# Fitting a nanobody to an RNA-binding domain

Helix ends and loops pose a mixed chemical problem: exposed backbone groups need hydrogen bonds, while nearby greasy side chains favor shelter from water. A nanobody faced such a surface on the double-stranded RNA-binding (DRBM) domain of *Mycoplasmoides gallisepticum* ribonuclease 3.

Target: DYKSIFQEIIHSTGLNMKIHYERTYDRQKNLHTVSLYAGGIMYGEGKDSSTHKAEIKAAKEAISKFRG

Starting nanobody: QVQLVESGGGLVQPGGSLRLSCAASGFTFKEFKRLLMGWFRQAPGQGLEAVAAISANGGFIYYADSVKGRFTISRDNSKNTLYLQMNSLRAEDTAVYYCAAKDVYYYGLSGGVTYWGQGTLVTVSS

Backbone model:
Amino acid sequence: DYKSIFQEIIHSTGLNMKIHYERTYDRQKNLHTVSLYAGGIMYGEGKDSSTHKAEIKAAKEAISKFRG
Amino acid sequence: QVQLVESGGGLVQPGGSLRLSCAASGFTFKEFKRLLMGWFRQAPGQGLEAVAAISANGGFIYYADSVKGRFTISRDNSKNTLYLQMNSLRAEDTAVYYCAAKDVYYYGLSGGVTYWGQGTLVTVSS
Repeated sequence: DYKSIFQEIIHSTGLNMKIHYERTYDRQKNLHTVSLYAGGIMYGEGKDSSTHKAEIKAAKEAISKFRG
Repeated sequence: QVQLVESGGGLVQPGGSLRLSCAASGFTFKEFKRLLMGWFRQAPGQGLEAVAAISANGGFIYYADSVKGRFTISRDNSKNTLYLQMNSLRAEDTAVYYCAAKDVYYYGLSGGVTYWGQGTLVTVSS
């Protein structure tokens, strides 16, 4: 689960950063957008018709910032 | 053997600049893609404070609030070297600065081995 992996990565830094997911929905396009933050900085964004899939996409992008 | 060697510390007046370097051996930055590198400092009578950190691909960068806008972390993977550019130095920045390297995601458990340098002293004084 990419969300769990990202959480473990952030915790392993020892920097005590807080993880926050921001979710929005565009009804016209049936499109969820999820933005993933750590320490107030956005590290990933995902878009999908499913909120869960959008979250997974955001987490996958965020992980790539550490393992690229 | 993994070794981290800091250099570039010294005495500087308030408002001045220093550039710290950390040369790594025993691994290459290019080959260790999960490696988080950073700078920590310890002032007299204080605990250890994380100053800045950077991921292997530069996609993650952290700065302590006390140094944002004044310090810049960077890395040169071809030289296996981590840098900290310190501008607008203040007396409060006086500390021993340590280079550290850590495998951010260690298989099976968070928190792999952390490697530390011996430190370099930065003194900011009139």

Every structure and binding outcome here was predicted, not measured. A script chose the mutations and applied them to the template, the best design so far. Numbering runs sequentially along each chain, and mutations always refer to the binder, whose binding loops are CDR1, CDR2 and CDR3.

## G111S

The starting nanobody could not be placed reliably on the target, so Gly111 in CDR3 had no known partners. With G111S, predicted binding held steady. The serine found no consistent contact and was not kept.

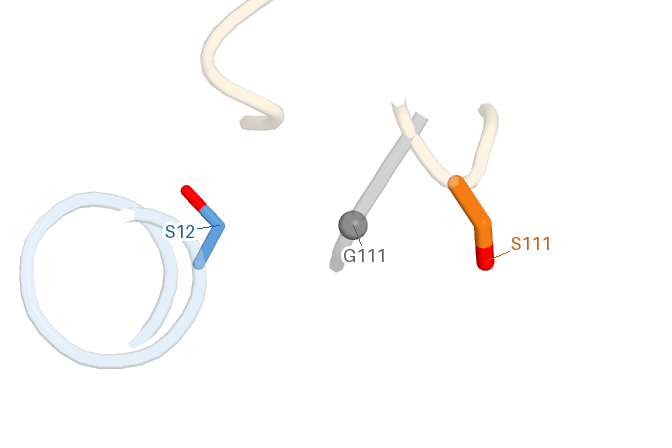
G111S near target Ser12, with the old side chain in gray, the new in orange and the target in blue. Each close-up shows one of several predicted models, with close polar atoms joined by dashes; a bond that most other predictions lack is treated as absent in the text.

## F60S+Y105F

This variant removed a CDR2 ring and a CDR3 hydroxyl, neither with known contacts. The computed call for F60S+Y105F was that binding went down. Placement stayed uncertain, and neither mutation could be blamed alone.

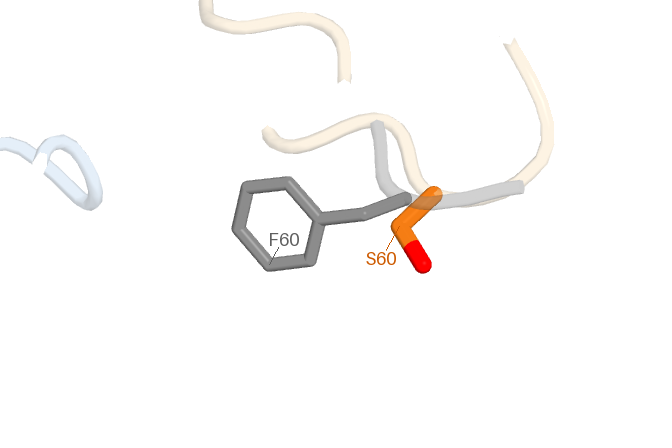
F60S, with the old binder laid onto the new pose.

## S55R

Ser55 in CDR2, its partners also unknown, became a long, positive arginine. When S55R was applied, binding was expected to weaken. No dependable structure emerged, though the position may have lacked room.

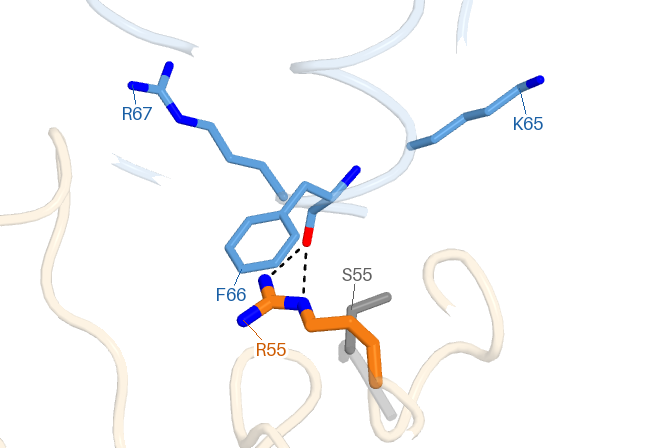
S55R beside target Lys65, Phe66 and Arg67.

## N57D

Asn57, in the still unplaced CDR2, traded its amide for a carboxylate. The prediction was that N57D weakened binding. Losing a hydrogen-bond donor may have mattered, but no reliable contacts showed it.

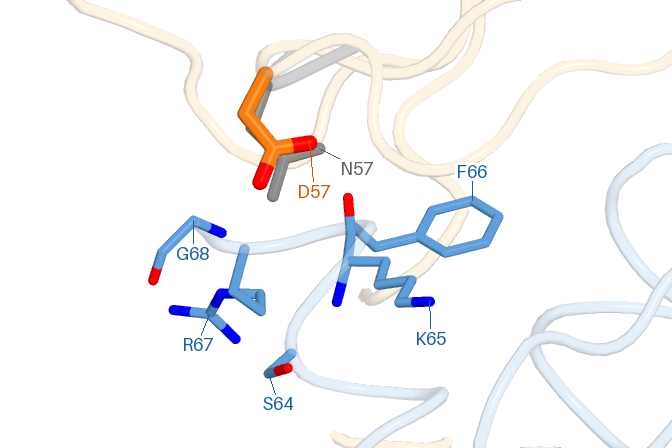
N57D beside target Ser64 through Gly68.

## R34T+S55D

This pair removed a positive charge from CDR1 and added a negative one to CDR2, at positions without established partners. With R34T+S55D, modelled binding weakened. The complex remained too uncertain to explain why.

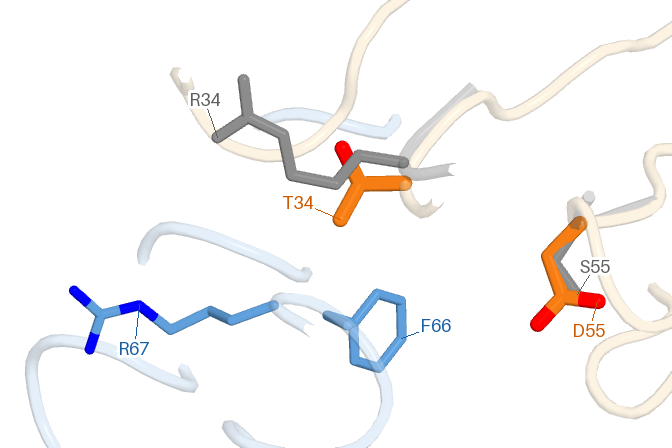
R34T+S55D near target Phe66 and Arg67, with the old binder laid onto the new pose.

## S55T+F60Y

Two CDR2 residues, their contacts still undefined, gained a methyl and a hydroxyl respectively. For S55T+F60Y, the forecast was that binding fell. Although both changes were conservative, they were costly together, for no visible structural reason.

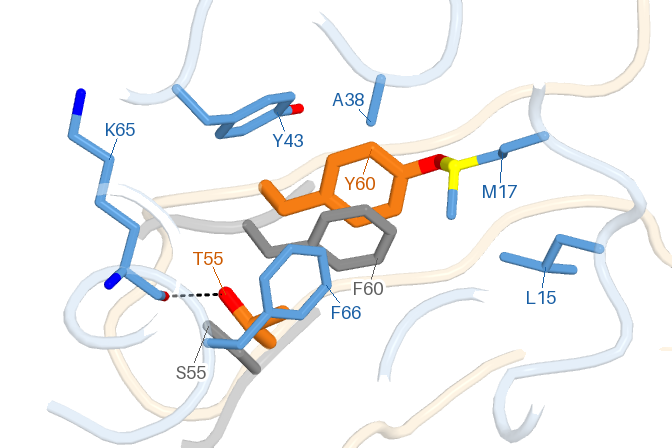
S55T+F60Y with target residues including Leu15, Met17, Tyr43 and Phe66.

## I61P

Ile61 in CDR2 had no assigned contacts. When I61P was applied, the hold on the target was predicted to loosen. No trustworthy pose resulted, but proline restricts the backbone and removes its NH, which may have disturbed the local fold.

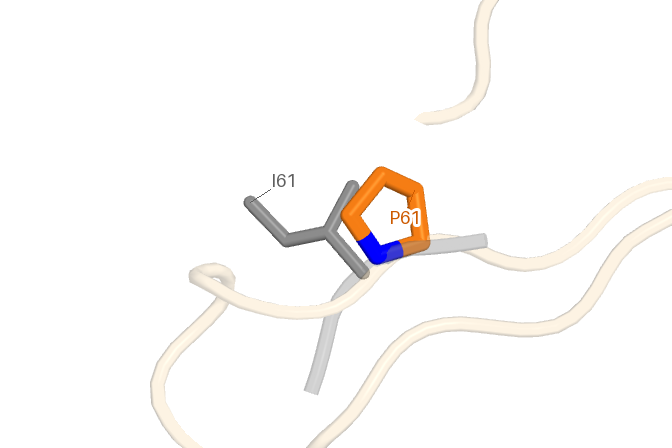
I61P in close-up.

## S110T

Ser110 in CDR3, likewise without known partners, gained a methyl group. The computed guess was that S110T left binding unchanged. Placement stayed unresolved, and the starting sequence remained the template.

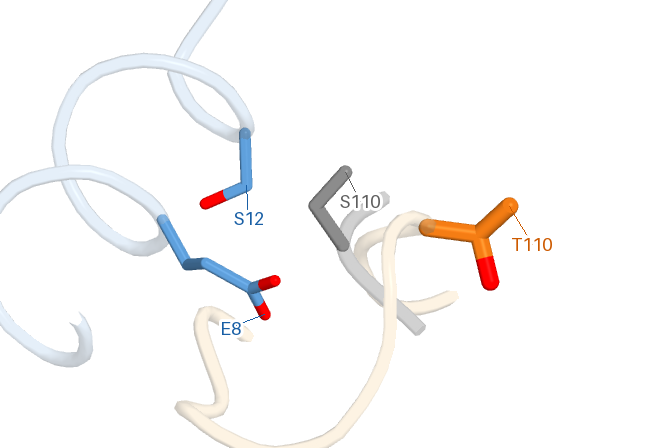
S110T near target Glu8 and Ser12.

## L109T

Leu109 in CDR3, with no defined contacts, became a smaller, polar threonine. With L109T, predicted binding improved, and the variant became the template. The nanobody now had a credible pose, yet its Thr109 made no lasting target contact. The benefit may have been indirect, perhaps through loop shape.

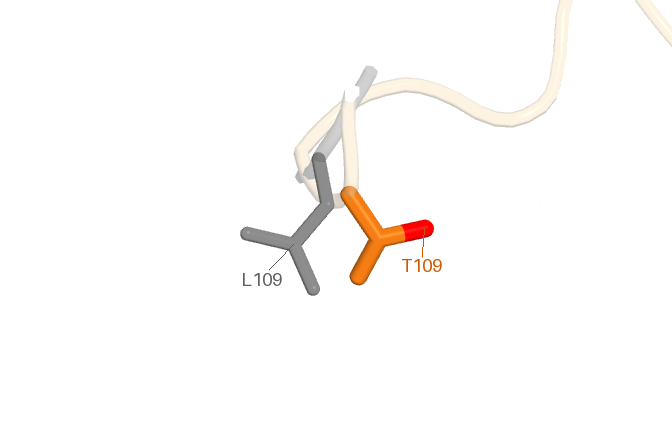
L109T in close-up.

## N57D on the L109T template

Binder Asn57 now hydrogen-bonded to the backbone of target Ser64. The call for N57D was that predicted binding dropped sharply, and the pose became unreliable. Aspartate's side chain cannot donate to a backbone carbonyl, a plausible reason for both losses with this mutation.

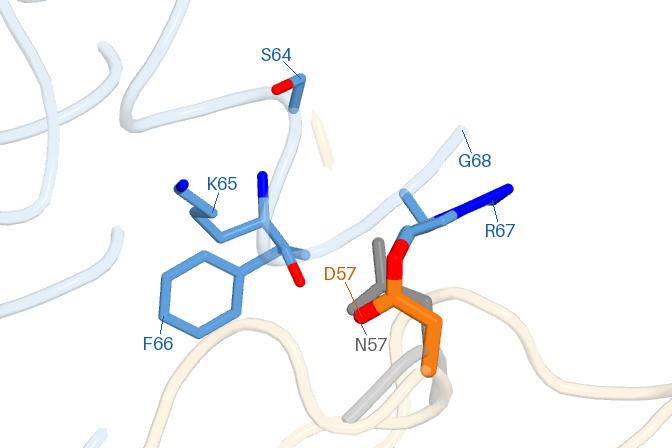
N57D alongside target Ser64 through Gly68.

## F60V

Binder Phe60 lay against target Leu15, Met17, Tyr43 and Phe66, and shared a backbone hydrogen bond with target Lys65. When F60V was applied, binding was expected to weaken greatly. No dependable placement survived, probably because valine was too short to span this hydrophobic patch.

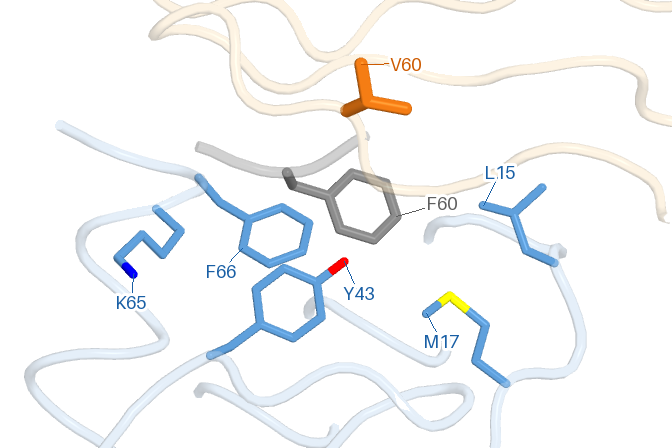
F60V laid onto the earlier pose, with target Leu15, Met17, Tyr43, Lys65 and Phe66.

## F60W+Y62L

Beside Phe60 and its patch, CDR2's Tyr62 rested on target Leu15. The prediction was that F60W+Y62L left binding about the same, so the template stayed.

The pose shifted, however. The tryptophan reached target Phe6, Ile9, Ile10, Tyr43, Ala62, Lys65 and Phe66 and hydrogen-bonded to the Ala62 backbone, while the leucine met target Met17. Binder Ser55, Asn57 and Lys102 lost their hydrogen bonds to the target backbone, so new packing may have offset lost polar contacts.

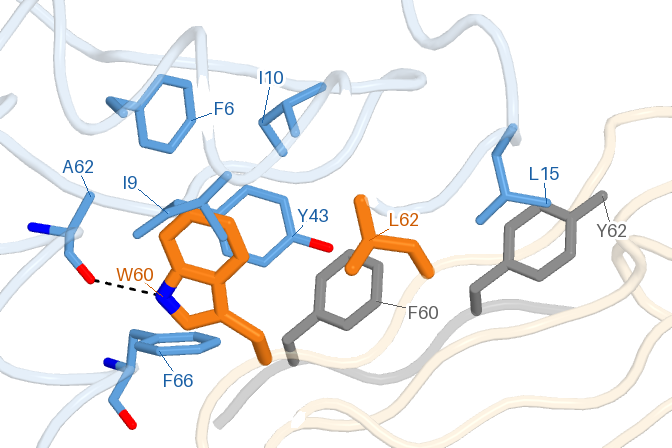
F60W+Y62L with target residues including Phe6, Ile9, Ile10, Tyr43 and Phe66.

## K102L

Lys102 in CDR3 touched target Ser12 and hydrogen-bonded to its backbone. With K102L, modelled binding weakened, and the placement became doubtful. Leucine's side chain cannot make that bond, which this template may have depended on.

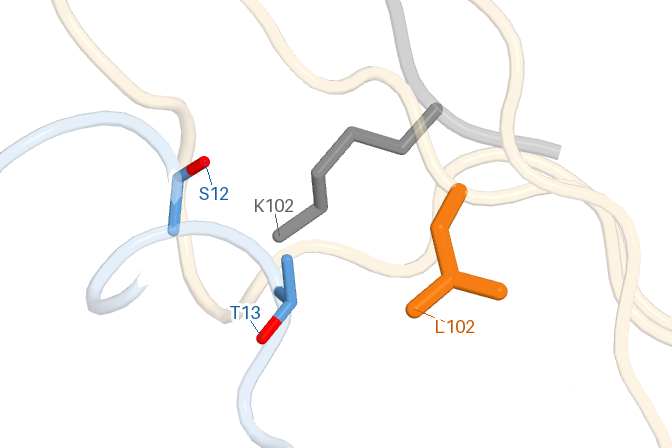
K102L beside target Ser12 and Thr13.

## V113F

Val113 in CDR3 had no consistent partner. The computed call for V113F was that binding rose greatly, making this the new template.

The ring settled against target Thr13. Elsewhere, binder Val104 gained packing with target Phe66 and Arg67, and binder Tyr107 hydrogen-bonded to that arginine. Binder Lys102 lost its bond to the target backbone, and binder Ser55 its packing with target Phe66. The larger side chain may have helped reseat the whole CDR3 loop.

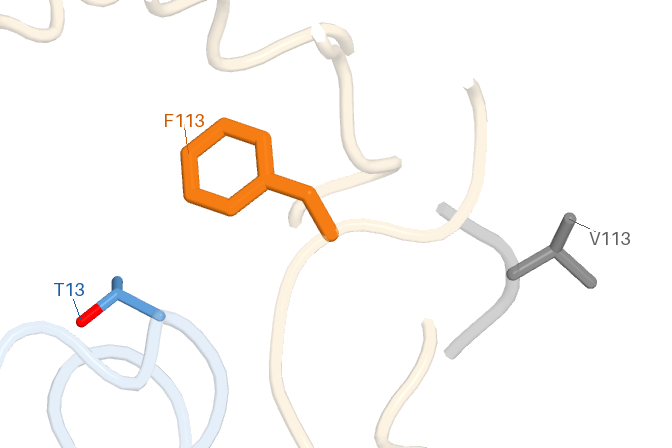
V113F near target Thr13, with the old binder laid onto the new pose.

## A53Y+K102L

Ala53 in CDR2 only grazed target Leu15, while binder Lys102 touched target Ser12 and Thr13, hydrogen-bonding to the serine. When A53Y+K102L was applied, binding was predicted to strengthen, and both mutations entered the template.

The tyrosine covered target Thr13 and Leu15 and hydrogen-bonded to the Thr13 backbone, while the leucine leaned on target Ser12. Some contacts disappeared, including binder Phe60's with target Leu15. The tyrosine may have compensated for the lost lysine, but K102L alone was tested on a different template, so the credit belonged to the pair.

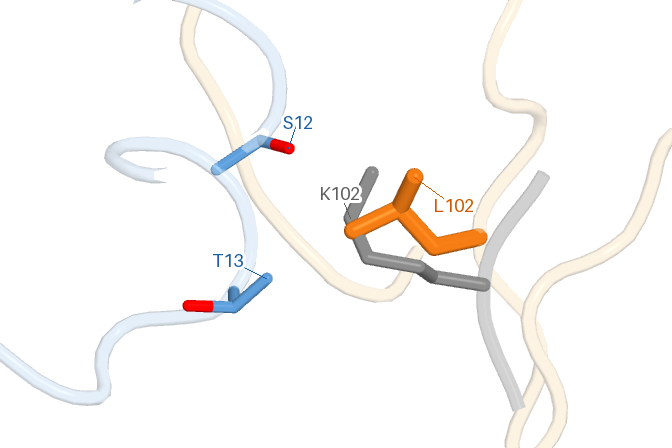
The K102L half of the pair, beside target Ser12 and Thr13.

## L102Q+G112A

In CDR3, Leu102 rested on target Ser12, which the binder's Gly112 merely brushed. The computed guess was that L102Q+G112A weakened binding. Glutamine hydrogen-bonded to that serine's side chain and backbone, and alanine still hardly reached it. Meanwhile, binder Leu36 and Val104 lost their packing with target Phe66, which may have outweighed the added bonds.

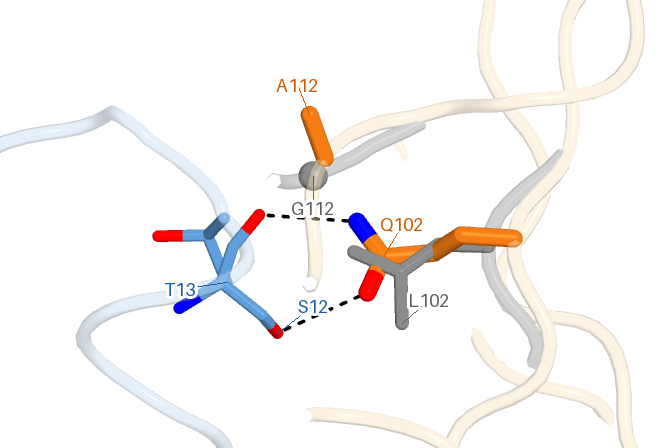
L102Q+G112A beside target Ser12 and Thr13.

## S55H+N57L

Binder Ser55 and Asn57 hydrogen-bonded to the backbones of target Lys65 and Ser64 respectively, and the asparagine also touched target Gly68. With S55H+N57L, predicted binding weakened severely. The pose was no longer reliable, suggesting that a bulky ring and a nonpolar side chain together suited this helix end poorly.

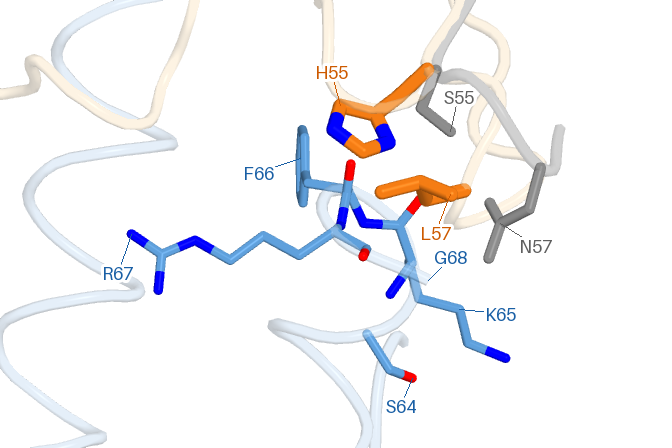
S55H+N57L laid onto the earlier pose, with target Ser64 through Gly68.

## Y62V

Binder Tyr62 still lay against target Leu15. The call for Y62V was that modelled binding fell steeply. Valine touched both Leu15 and Met17 on the target, but binder Phe60 lost its backbone hydrogen bond to target Lys65. The tyrosine may have helped position CDR2, although these contacts only partly explained so large a loss.

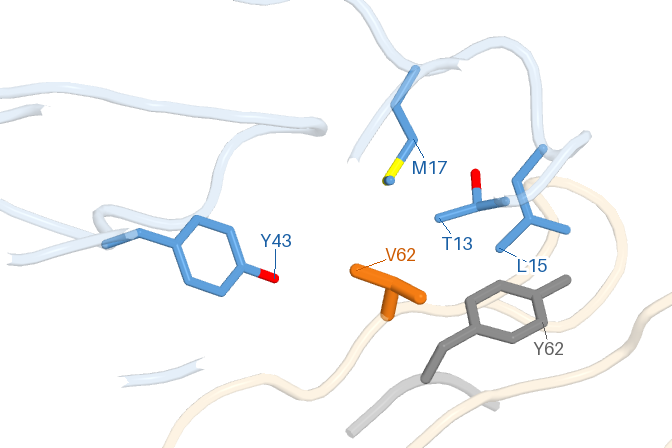
Y62V with target Thr13, Leu15, Met17 and Tyr43.

## What this target wants

The best design was L109T+V113F+A53Y+K102L, with a confidently modelled interface and far better predicted binding than the start.

Final nanobody: QVQLVESGGGLVQPGGSLRLSCAASGFTFKEFKRLLMGWFRQAPGQGLEAVAYISANGGFIYYADSVKGRFTISRDNSKNTLYLQMNSLRAEDTAVYYCAALDVYYYGTSGGFTYWGQGTLVTVSS

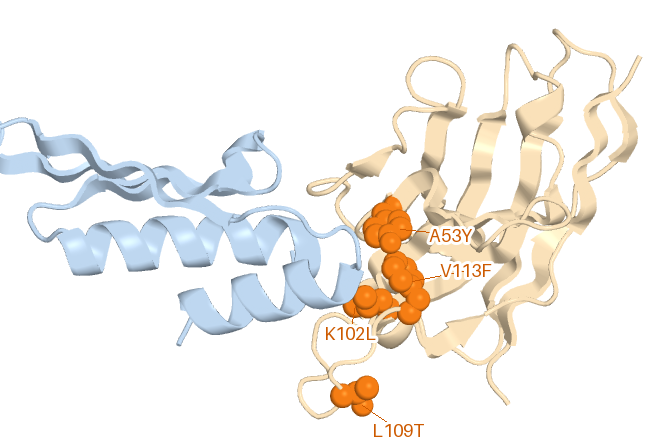
The final complex, with the target in pale blue, the binder in pale orange and the mutated side chains as orange spheres.

The predictions favored aromatic CDR2 residues over the target's hydrophobic patch: Phe60 against target Met17, Tyr43 and Phe66, Tyr62 against target Leu15, and Tyr53, introduced with Leu102, against target Thr13 and Leu15. Beside them, they favored compact hydrogen-bond donors, Ser55 and Asn57, for the target backbone at Lys65 and Ser64.

In CDR3, Leu102 met target Ser12, while binder Val104, Tyr105 and Tyr107 gathered around target Arg67. Leu36 in CDR1 added packing against target Phe66. Threonine at binder position 109 and phenylalanine at 113 each improved predicted binding, although neither was among the final steady contacts, so loop shape probably mattered too.

The predictions argued against shrinking binder positions 60 or 62 to valine, putting proline at 61, adding bulk or charge at 55, or removing the donor at 57. They favored keeping aromatic packing and backbone hydrogen bonds together, since variants that traded one for the other brought no gain.